# Shaping a minibinder against a bacterial enoyl-CoA hydratase

The surface we are going to explore belongs to a bacterial enoyl-CoA hydratase. It offered a 74-residue minibinder an exposed strand, flanked by helices and loops that mixed hydrophobic and charged side chains.

The target sequence: MPAAKLGLGYGYGGVQQLVGLVGSAWASEILFSARRLSHDEALAIGLVNRVVPVADLEATVKELAGTIAANAPLTVTACKAAIREARKDPAQRDLERVSRLVEACFRSEDYKEGQAAFMAKRPARFQGR

The starting binder: DDDDEDYVAIVVSPYGIGPPLKKDNLPEEEQKALEKKLIEEVLKVLDDDDDDEDDVEDLMEQLSMIRNILFGSN

Modelled complex:
């Protein structure tokens, strides 16, 4: 429901999320105009990751999930933790946990495998350790 | 307009791939079946016991906001 057309006030949390996704300039246009965005606009400004025909939805998600699953699990875990903390206010962030997860990546057998596979020009085989 | 009715938007977050964002919602049973099938493959990789209810609720609010921006008509 476009709040500006109805005289409603926006909650700060929603505004904060929108600014985080698209920046203040696009958030201002979206919220002040109350206009609908096209799929092309939403993709271009970073509101969504992909726009696909409905018939392609399953294949697109499976390909993305497969790509993620083929990467080093400890690295994906560390990235997930860092992204979660980046969304918090600075005083609430647990950056020591993020650092420990990153350090575990550098000490991992997967890091050795990733380097070896890269030098050999072959797919890496990660084990999550 | 330009036949966007047959397209879906996909959002990726640290908690997984969100439900597909489409102009007309699928029947509830089809939506749940599709989400379950798609989410199971991603959740194996992104699952983290440290996720809390507030993080999930914030994501669901974000997805609702995006749906309104793409498809809201009121």
């Amino acid at each position: 429901m476009p709040a500006a057309k109805l005289g409603l006030g926006y909650g700060y949390g929603g505004v904060q999320q929108l600014v985080g996704l698209v920046g203040s300039a696009w958030a201002s246009e979206i919220l002040f105009s109350a206009r609908r965005l096209s799929h092309d606009e939403a993709l271009a400004i970073g509101l969504v990751n992909r726009v696909v025909p409905v018939a392609d939805l399953e294949a697109t998600v499976k390909e993305l999930a497969g790509t993620i699953a083929a990467n080093a699990p400890l690295t994906v875990t560390a990235c997930k933790a860092a992204i979660r903390e980046a969304r918090k206010d600075p005083a609430q962030r647990d950056l020591e946990r993020v650092s420990r997860l990153v350090e575990a990546c550098f000490r991992s057998e997967d890091y050795k495998e990733g380097q070896a596979a890269f030098m050999a020009k072959r797919p890496a085989r990660f084990q999550g350790r | 307009d330009d036949d966007d009715e047959d397209y879906v938007a996909i959002v990726v977050s640290p908690y997984g791939i969100g439900p597909p964002l489409k102009k007309d919602n699928l029947p509830e049973e089809e939506q749940k079946a599709l989400e379950k099938k798609l989410i199971e493959e991603v959740l194996k990789v992104l699952d983290d016991d440290d996720d809390d209810e507030d993080d999930v609720e914030d994501l669901m609010e974000q997805l609702s906001m995006i749906r309104n921006i793409l498809f809201g008509s009121n």

Every structure and effect described here is a computed prediction, plausible but untested by experiment.

## The paired strands and their surroundings

We begin with I10K and I17V. The binder's Ile10 paired with the target's strand and rested against its Arg50, Leu57 and Thr60, while binder Ile17 touched target Val61 and Leu64. The predicted outcome for engagement was a loss. No reliable bound arrangement emerged, perhaps because a hydrophobic patch received both a charge and a smaller side chain.

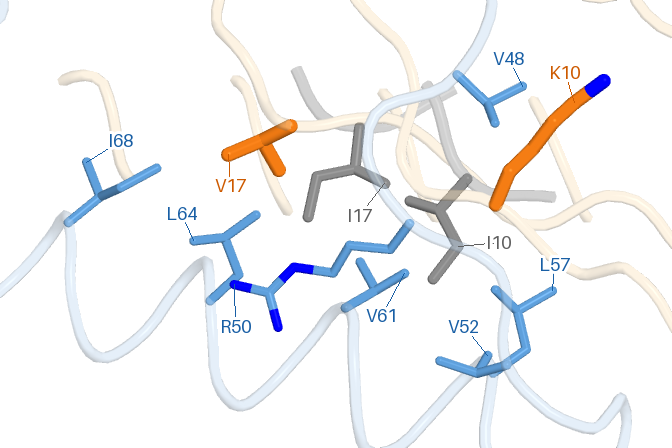
I10K and I17V near target Arg50, Leu57, Val61 and Leu64, with old side chains gray, new ones orange and target residues blue. Only one of the repeated predictions is pictured each time, with dashes for its possible hydrogen bonds; the text follows the consensus of the predictions, so the two can differ.

Trial 2, again from the start, made Y7D and Q62E. The binder's Tyr7 lay across target Val51, Val52 and Pro53, and its Gln62 met target Leu21. The pair likely disfavored complex formation. The binder could not be placed with confidence, and carboxylates plausibly made poor partners for these nonpolar residues.

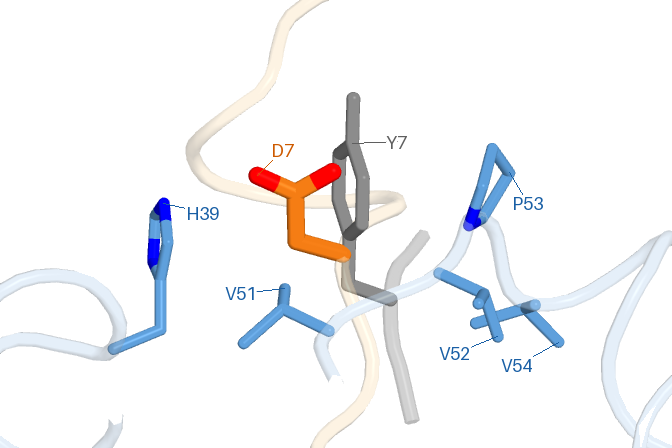
Y7D beside target Val51, Val52 and Pro53.

Next came L46A and D48S, whose original residues both met target Lys80, the leucine through its backbone. The modelled effect on binding was neutral, so the starting design stayed. The alanine grazed target Val76 and Thr77 and the serine had no stable partner, suggesting that the old contacts had contributed little.

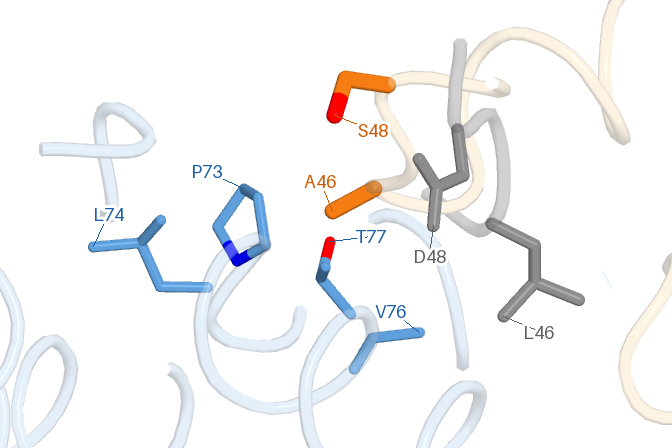
L46A and D48S near target Pro73, Val76 and Thr77, with the old binder laid onto the new pose.

Trial 4 combined D6K and V45E. Binder Asp6 shared a backbone hydrogen bond with target Val54, and binder Val45 leaned on target Ile68 and Ala69. With these replacements, binding was likely to be better, and both were carried forward. The lysine kept the backbone bond, while the glutamate had no lasting contact. The contacts did not explain the gain, though the lysine may have eased repulsion within the binder's acidic opening stretch.

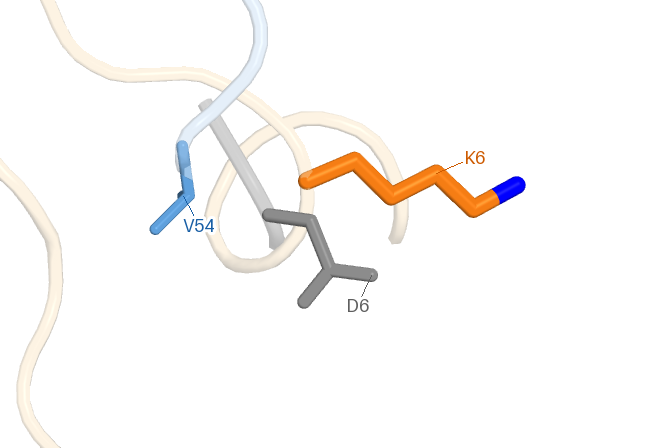
D6K beside target Val54.

## The loops and the flanking helices

Trial 5 made P14E and L38Y. Binder Pro14 sat against target Ile83 and Arg84, while binder Leu38 by now had no consistent contact. Versus the best design so far, this variant was probably the stronger binder, and it took over. The glutamate kept the proline's neighbors and added a salt bridge to target Arg87, while the tyrosine found no regular partner. Charge pairing was a plausible reason, although neither replacement was tested alone.

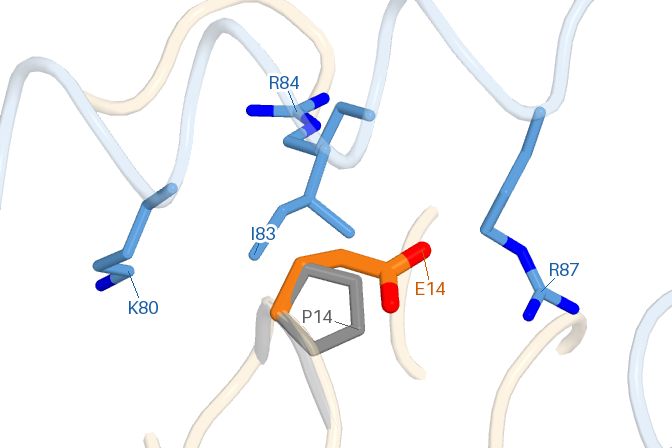
P14E among target Ile83, Arg84 and Arg87.

Then came N68R and F71Y. Binder Asn68 brushed target Met1 and Pro2, and binder Phe71 brushed target Arg36 and His39. The computed outcome for engagement was essentially no change, and neither was kept. The tyrosine packed against and hydrogen-bonded to target His39, while the arginine skimmed target Met1 and Arg36, where like charges may have offset any benefit.

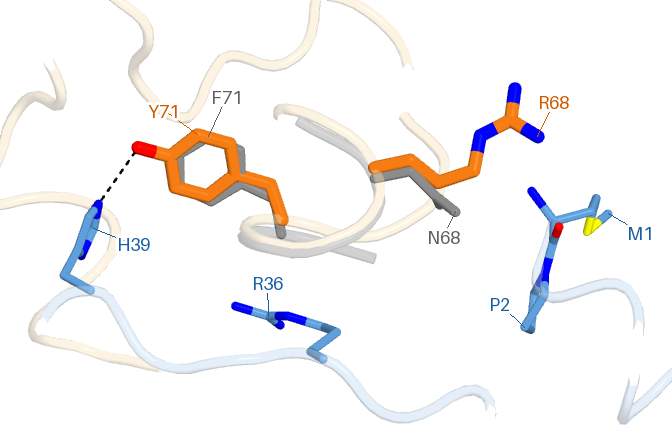
F71Y and N68R near target Met1, Pro2, Arg36 and His39.

Trial 7 paired I17L with D52W. Binder Ile17 now touched target Leu64 and Ala65, and binder Asp52 had no stable partner. The replacements likely left complex formation unaffected and were set aside. The leucine held only target Ala65, and the tryptophan engaged nothing steadily. Apparently a similarly sized hydrophobic residue could serve at position 17.

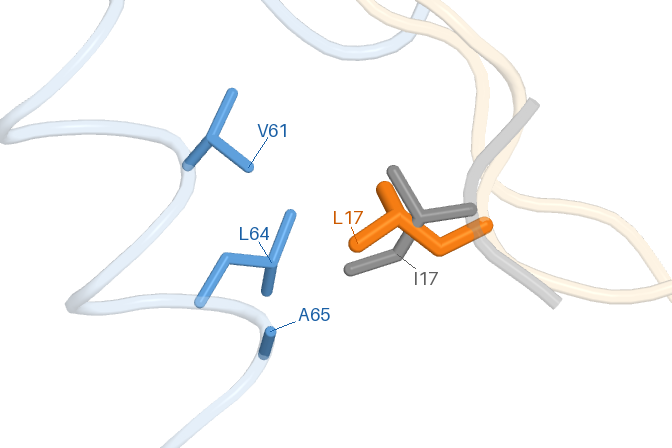
I17L near target Val61, Leu64 and Ala65.

Trial 8 made Y15W and P20Y, where binder Tyr15 rested on target Arg84 and binder Pro20 on target Leu57. The predicted effect on binding was strongly negative. The tryptophan only grazed target Gln17, Lys80, Arg84 and Arg87, and the new tyrosine scarcely reached target His39. Extra bulk, or the loss of proline's rigidity, may have unsettled these loops.

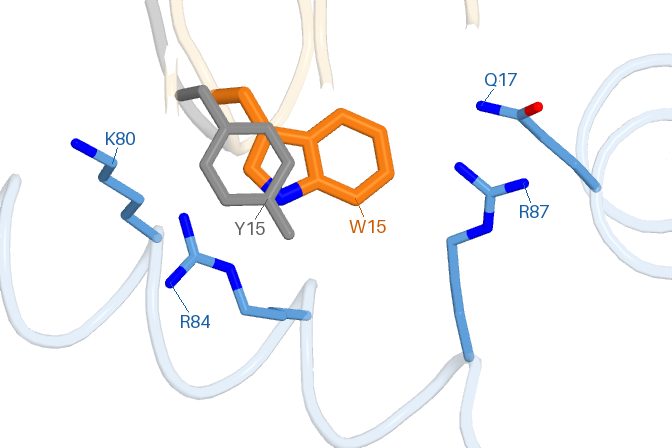
Y15W near target Gln17, Lys80, Arg84 and Arg87.

Trial 9 brought K6Y, V8L and Y15F. The binder's Lys6 and Val8 made backbone bonds to target Val54 and Val52 respectively, and its Tyr15 lay on target Arg84. With all three made, binding was likely to be poorer. The leucine and phenylalanine preserved their predecessors' contacts, but position 6 lost its backbone bond, so the end of the strand pairing may have frayed.

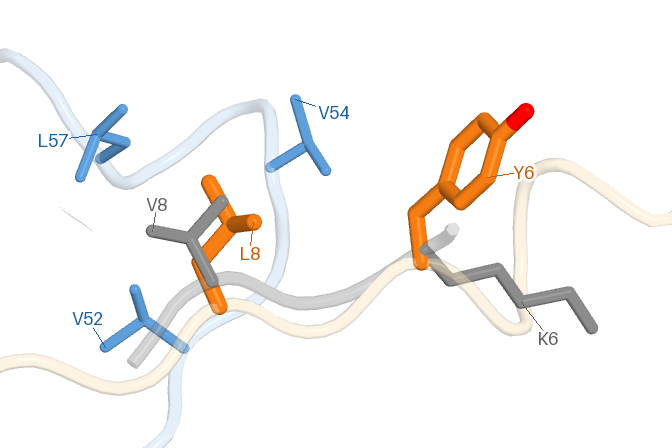
V8L and K6Y beside target Val52, Val54 and Leu57.

Trial 10, with Y15E and P20F, revisited the residues resting on target Arg84 and Leu57. Versus the best design so far, this was probably a much weaker binder. The glutamate traded packing on target Arg84 for a salt bridge to Arg87, and the phenylalanine still touched target Leu57. As in trial 8, losing the tyrosine's fit or the proline's constraint could have been responsible.

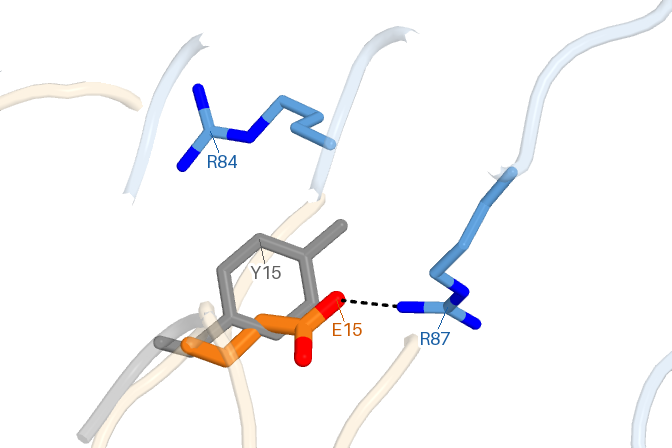
Y15E near target Arg84 and Arg87.

## The central strand and the patch around target His39

Trial 11 made I10V and D55G. Binder Ile10 touched target Arg50, Leu57 and Thr60, and binder Asp55 formed a salt bridge with target Arg84. The expected outcome for engagement was no real change, and the pair was dropped. Valine kept the backbone bonds but packed only against target Arg50, and glycine lost the bridge. Valine favors strands, which may have preserved the pairing.

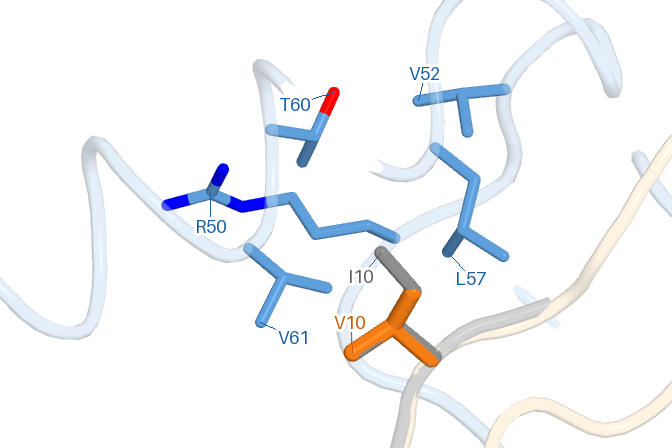
I10V near target Arg50, Leu57 and Thr60.

Next were V12H, D52Q and S73Y. Binder Val12 packed against target Asn49 and bonded to it through the backbone, binder Asp52 was unengaged, and binder Ser73 hydrogen-bonded to the backbone of target Met1. Together they likely disfavored complex formation by a wide margin. Neither histidine nor glutamine held the target, and the tyrosine met target Pro2. The binder shifted and its strand pairing changed, perhaps because histidine did not fit the valine's space.

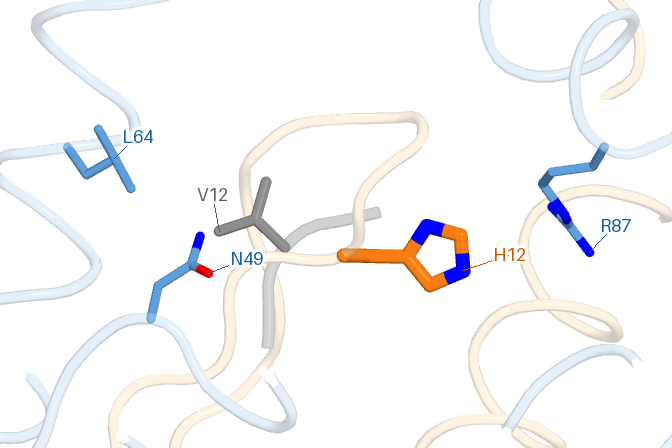
V12H near target Asn49, Leu64 and Arg87.

Trial 13 made D1R and L70H. Binder Asp1 brushed target Arg36, while binder Leu70 bonded to that arginine through its backbone and leaned on target His39. The modelled effect on binding was sharply negative. The new arginine had no stable contact, though the histidine hydrogen-bonded to target Leu37 and His39. Salt bridges to target Arg36 and Arg84 disappeared elsewhere, possibly outweighing the new bonds.

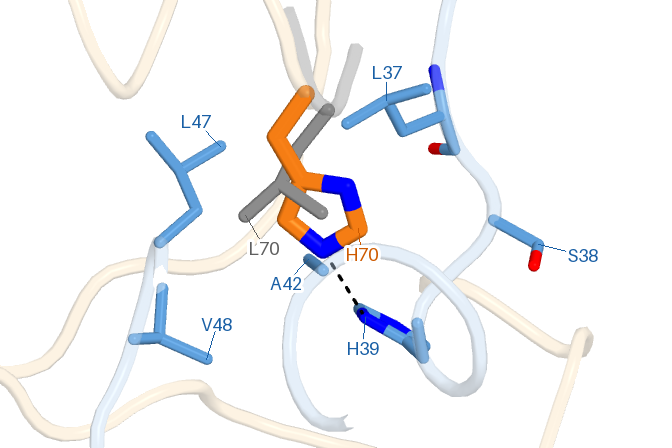
L70H among target Leu37, His39 and Ala42.

Trial 14 combined D52E, at the unengaged aspartate, with L70I, at that same leucine beside target His39. With these made, binding was likely to be comparable, and neither was retained. The glutamate stayed free, while the isoleucine kept the backbone bond and touched target His39 and Ala42. Both probably conserved the chemistry that mattered.

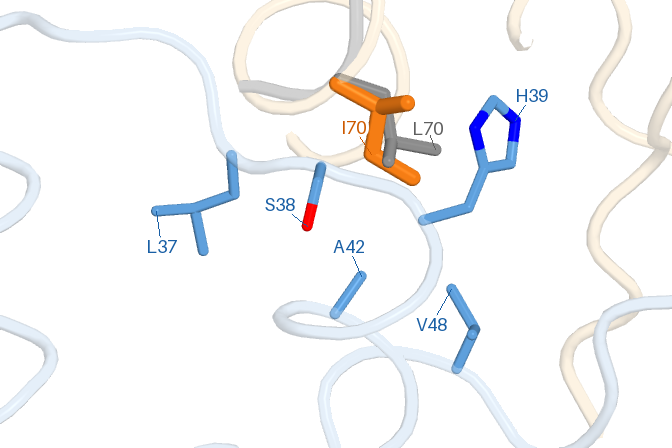
L70I among target Leu37, His39 and Ala42.

Trial 15 made D1E, D4Q and I17E. The binder's Asp1 grazed target Arg36, its Asp4 formed a salt bridge there, and its Ile17 covered target Leu64 and Ala65. Against the best design so far, this was probably a far weaker binder. Position 1 lost contact, the glutamine moved to target His39, and binder Glu17 hardly reached target Leu64. A charge facing a nonpolar surface, the lost bridge, or both could explain it.

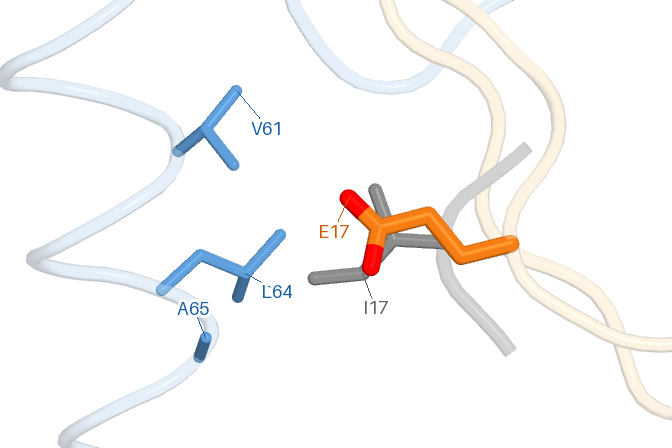
I17E near target Val61, Leu64 and Ala65.

## Where the binder's strand and helices meet the target

Trial 16 paired A9P with M65L. Binder Ala9 touched target Val48, and binder Met65 touched target Gln17 and Leu18. The predicted outcome for engagement was no appreciable change, so neither was adopted. The leucine kept the methionine's partners and the proline added target His39, but binder Leu70 lost that histidine, suggesting an exchange of contacts.

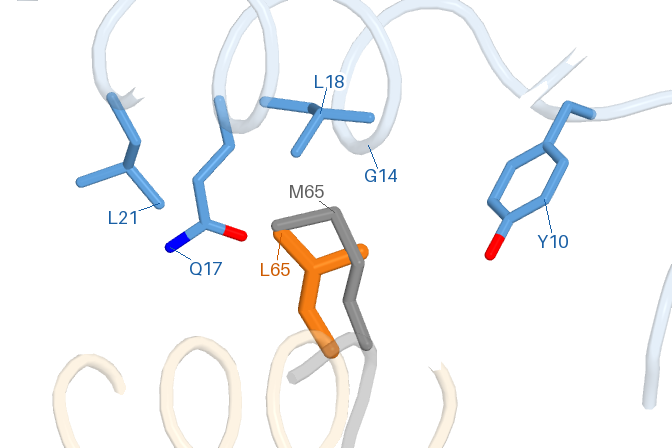
M65L near target Gln17, Leu18 and Leu21.

Trial 17 made A9P, D48L and F71Y. The alanine touched target Val48, the aspartate had no regular partner, and the phenylalanine skimmed target Arg36 and His39. This combination likely favored complex formation and became the best design so far. Proline and tyrosine both engaged target His39, and the leucine settled against target Pro73 and Val76. A9P and F71Y had each appeared in neutral trials, so the leucine's hydrophobic contact may have helped, but no variant isolated it.

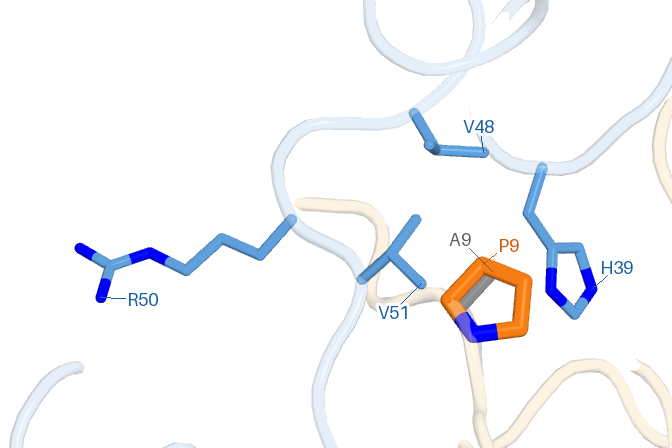
A9P near target His39 and Val48.

Then came P9T and E61Y. Binder Pro9 spanned target His39 and Val48, and binder Glu61 lightly touched target Gln17. The computed effect on binding was negative. The tyrosine lay against target Gly14 and Gln17, but the threonine kept only target Val48. Losing the proline's ring may have cost more than the tyrosine supplied.

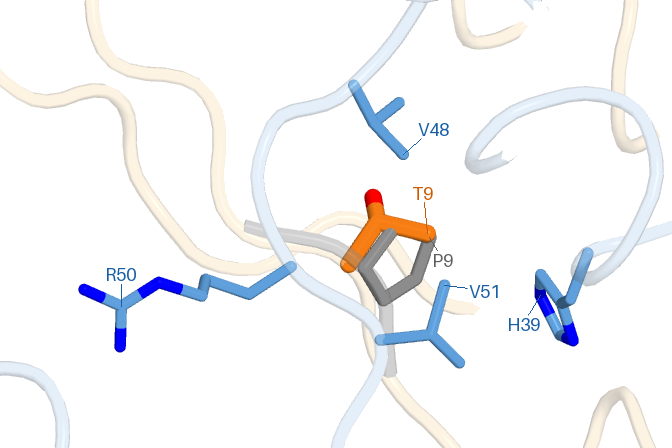
P9T near target His39 and Val48.

Trial 19 made V42A and D58Q. Binder Val42 grazed target Val61, and binder Asp58 formed a salt bridge with target Arg84. With both made, binding was likely to be better, and they were kept. The alanine brushed target Val61 and Ala65, and the glutamine had no lasting contact, so neither directly explained the gain. The binder's Pro19 and Tyr38 now reached target Leu57, hinting at a small repacking.

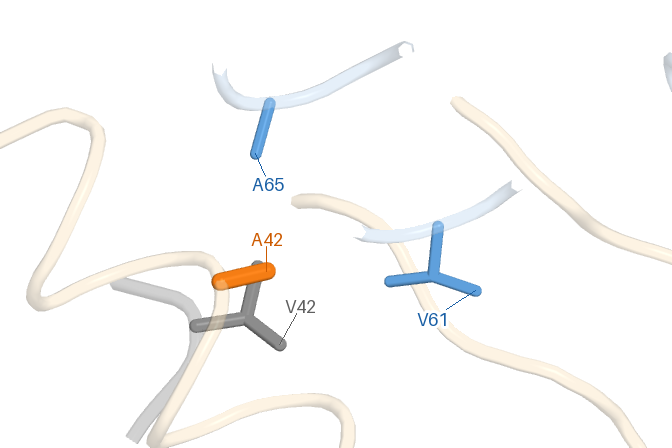
V42A near target Val61 and Ala65.

## The whole interface

That variant was the overall best, predicted to bind far better than the start and with a confidently modelled interface. It carried D6K, A9P, P14E, L38Y, V42A, V45E, D48L, D58Q and F71Y.

Its sequence: DDDDEKYVPIVVSEYGIGPPLKKDNLPEEEQKALEKKYIEEALKELDLDDDDEDDVEQLMEQLSMIRNILYGSN

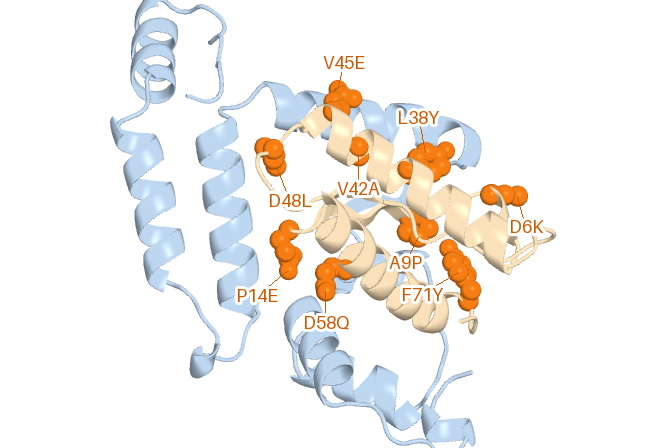
The final complex, with the target pale blue, the binder pale orange and side chains that differ from the start as orange spheres.

So what did this target want? The predictions favored an intact run of backbone bonds from binder positions 6, 8, 10 and 12 to the target between Asn49 and Val54. Around it, they favored tyrosine at binder position 7, proline at 9, valine at 12, and aliphatic side chains at 10 and 17 facing the target helix that bears Leu57 and Leu64.

On the flanks, the favored combinations placed binder Glu14 beside target Arg87, binder Leu48 on target Pro73 and Val76, and binder Tyr71 against target His39. Conservative hydrophobic replacements were tolerated at binder positions 65 and 70.

Because replacements always came in groups, the warnings remained inferences. The predictions favored avoiding charges at binder positions 7, 10 and 17, histidine at 12 or 70, and the joint replacement of binder Tyr15 and Pro20, even when it offered a new salt bridge.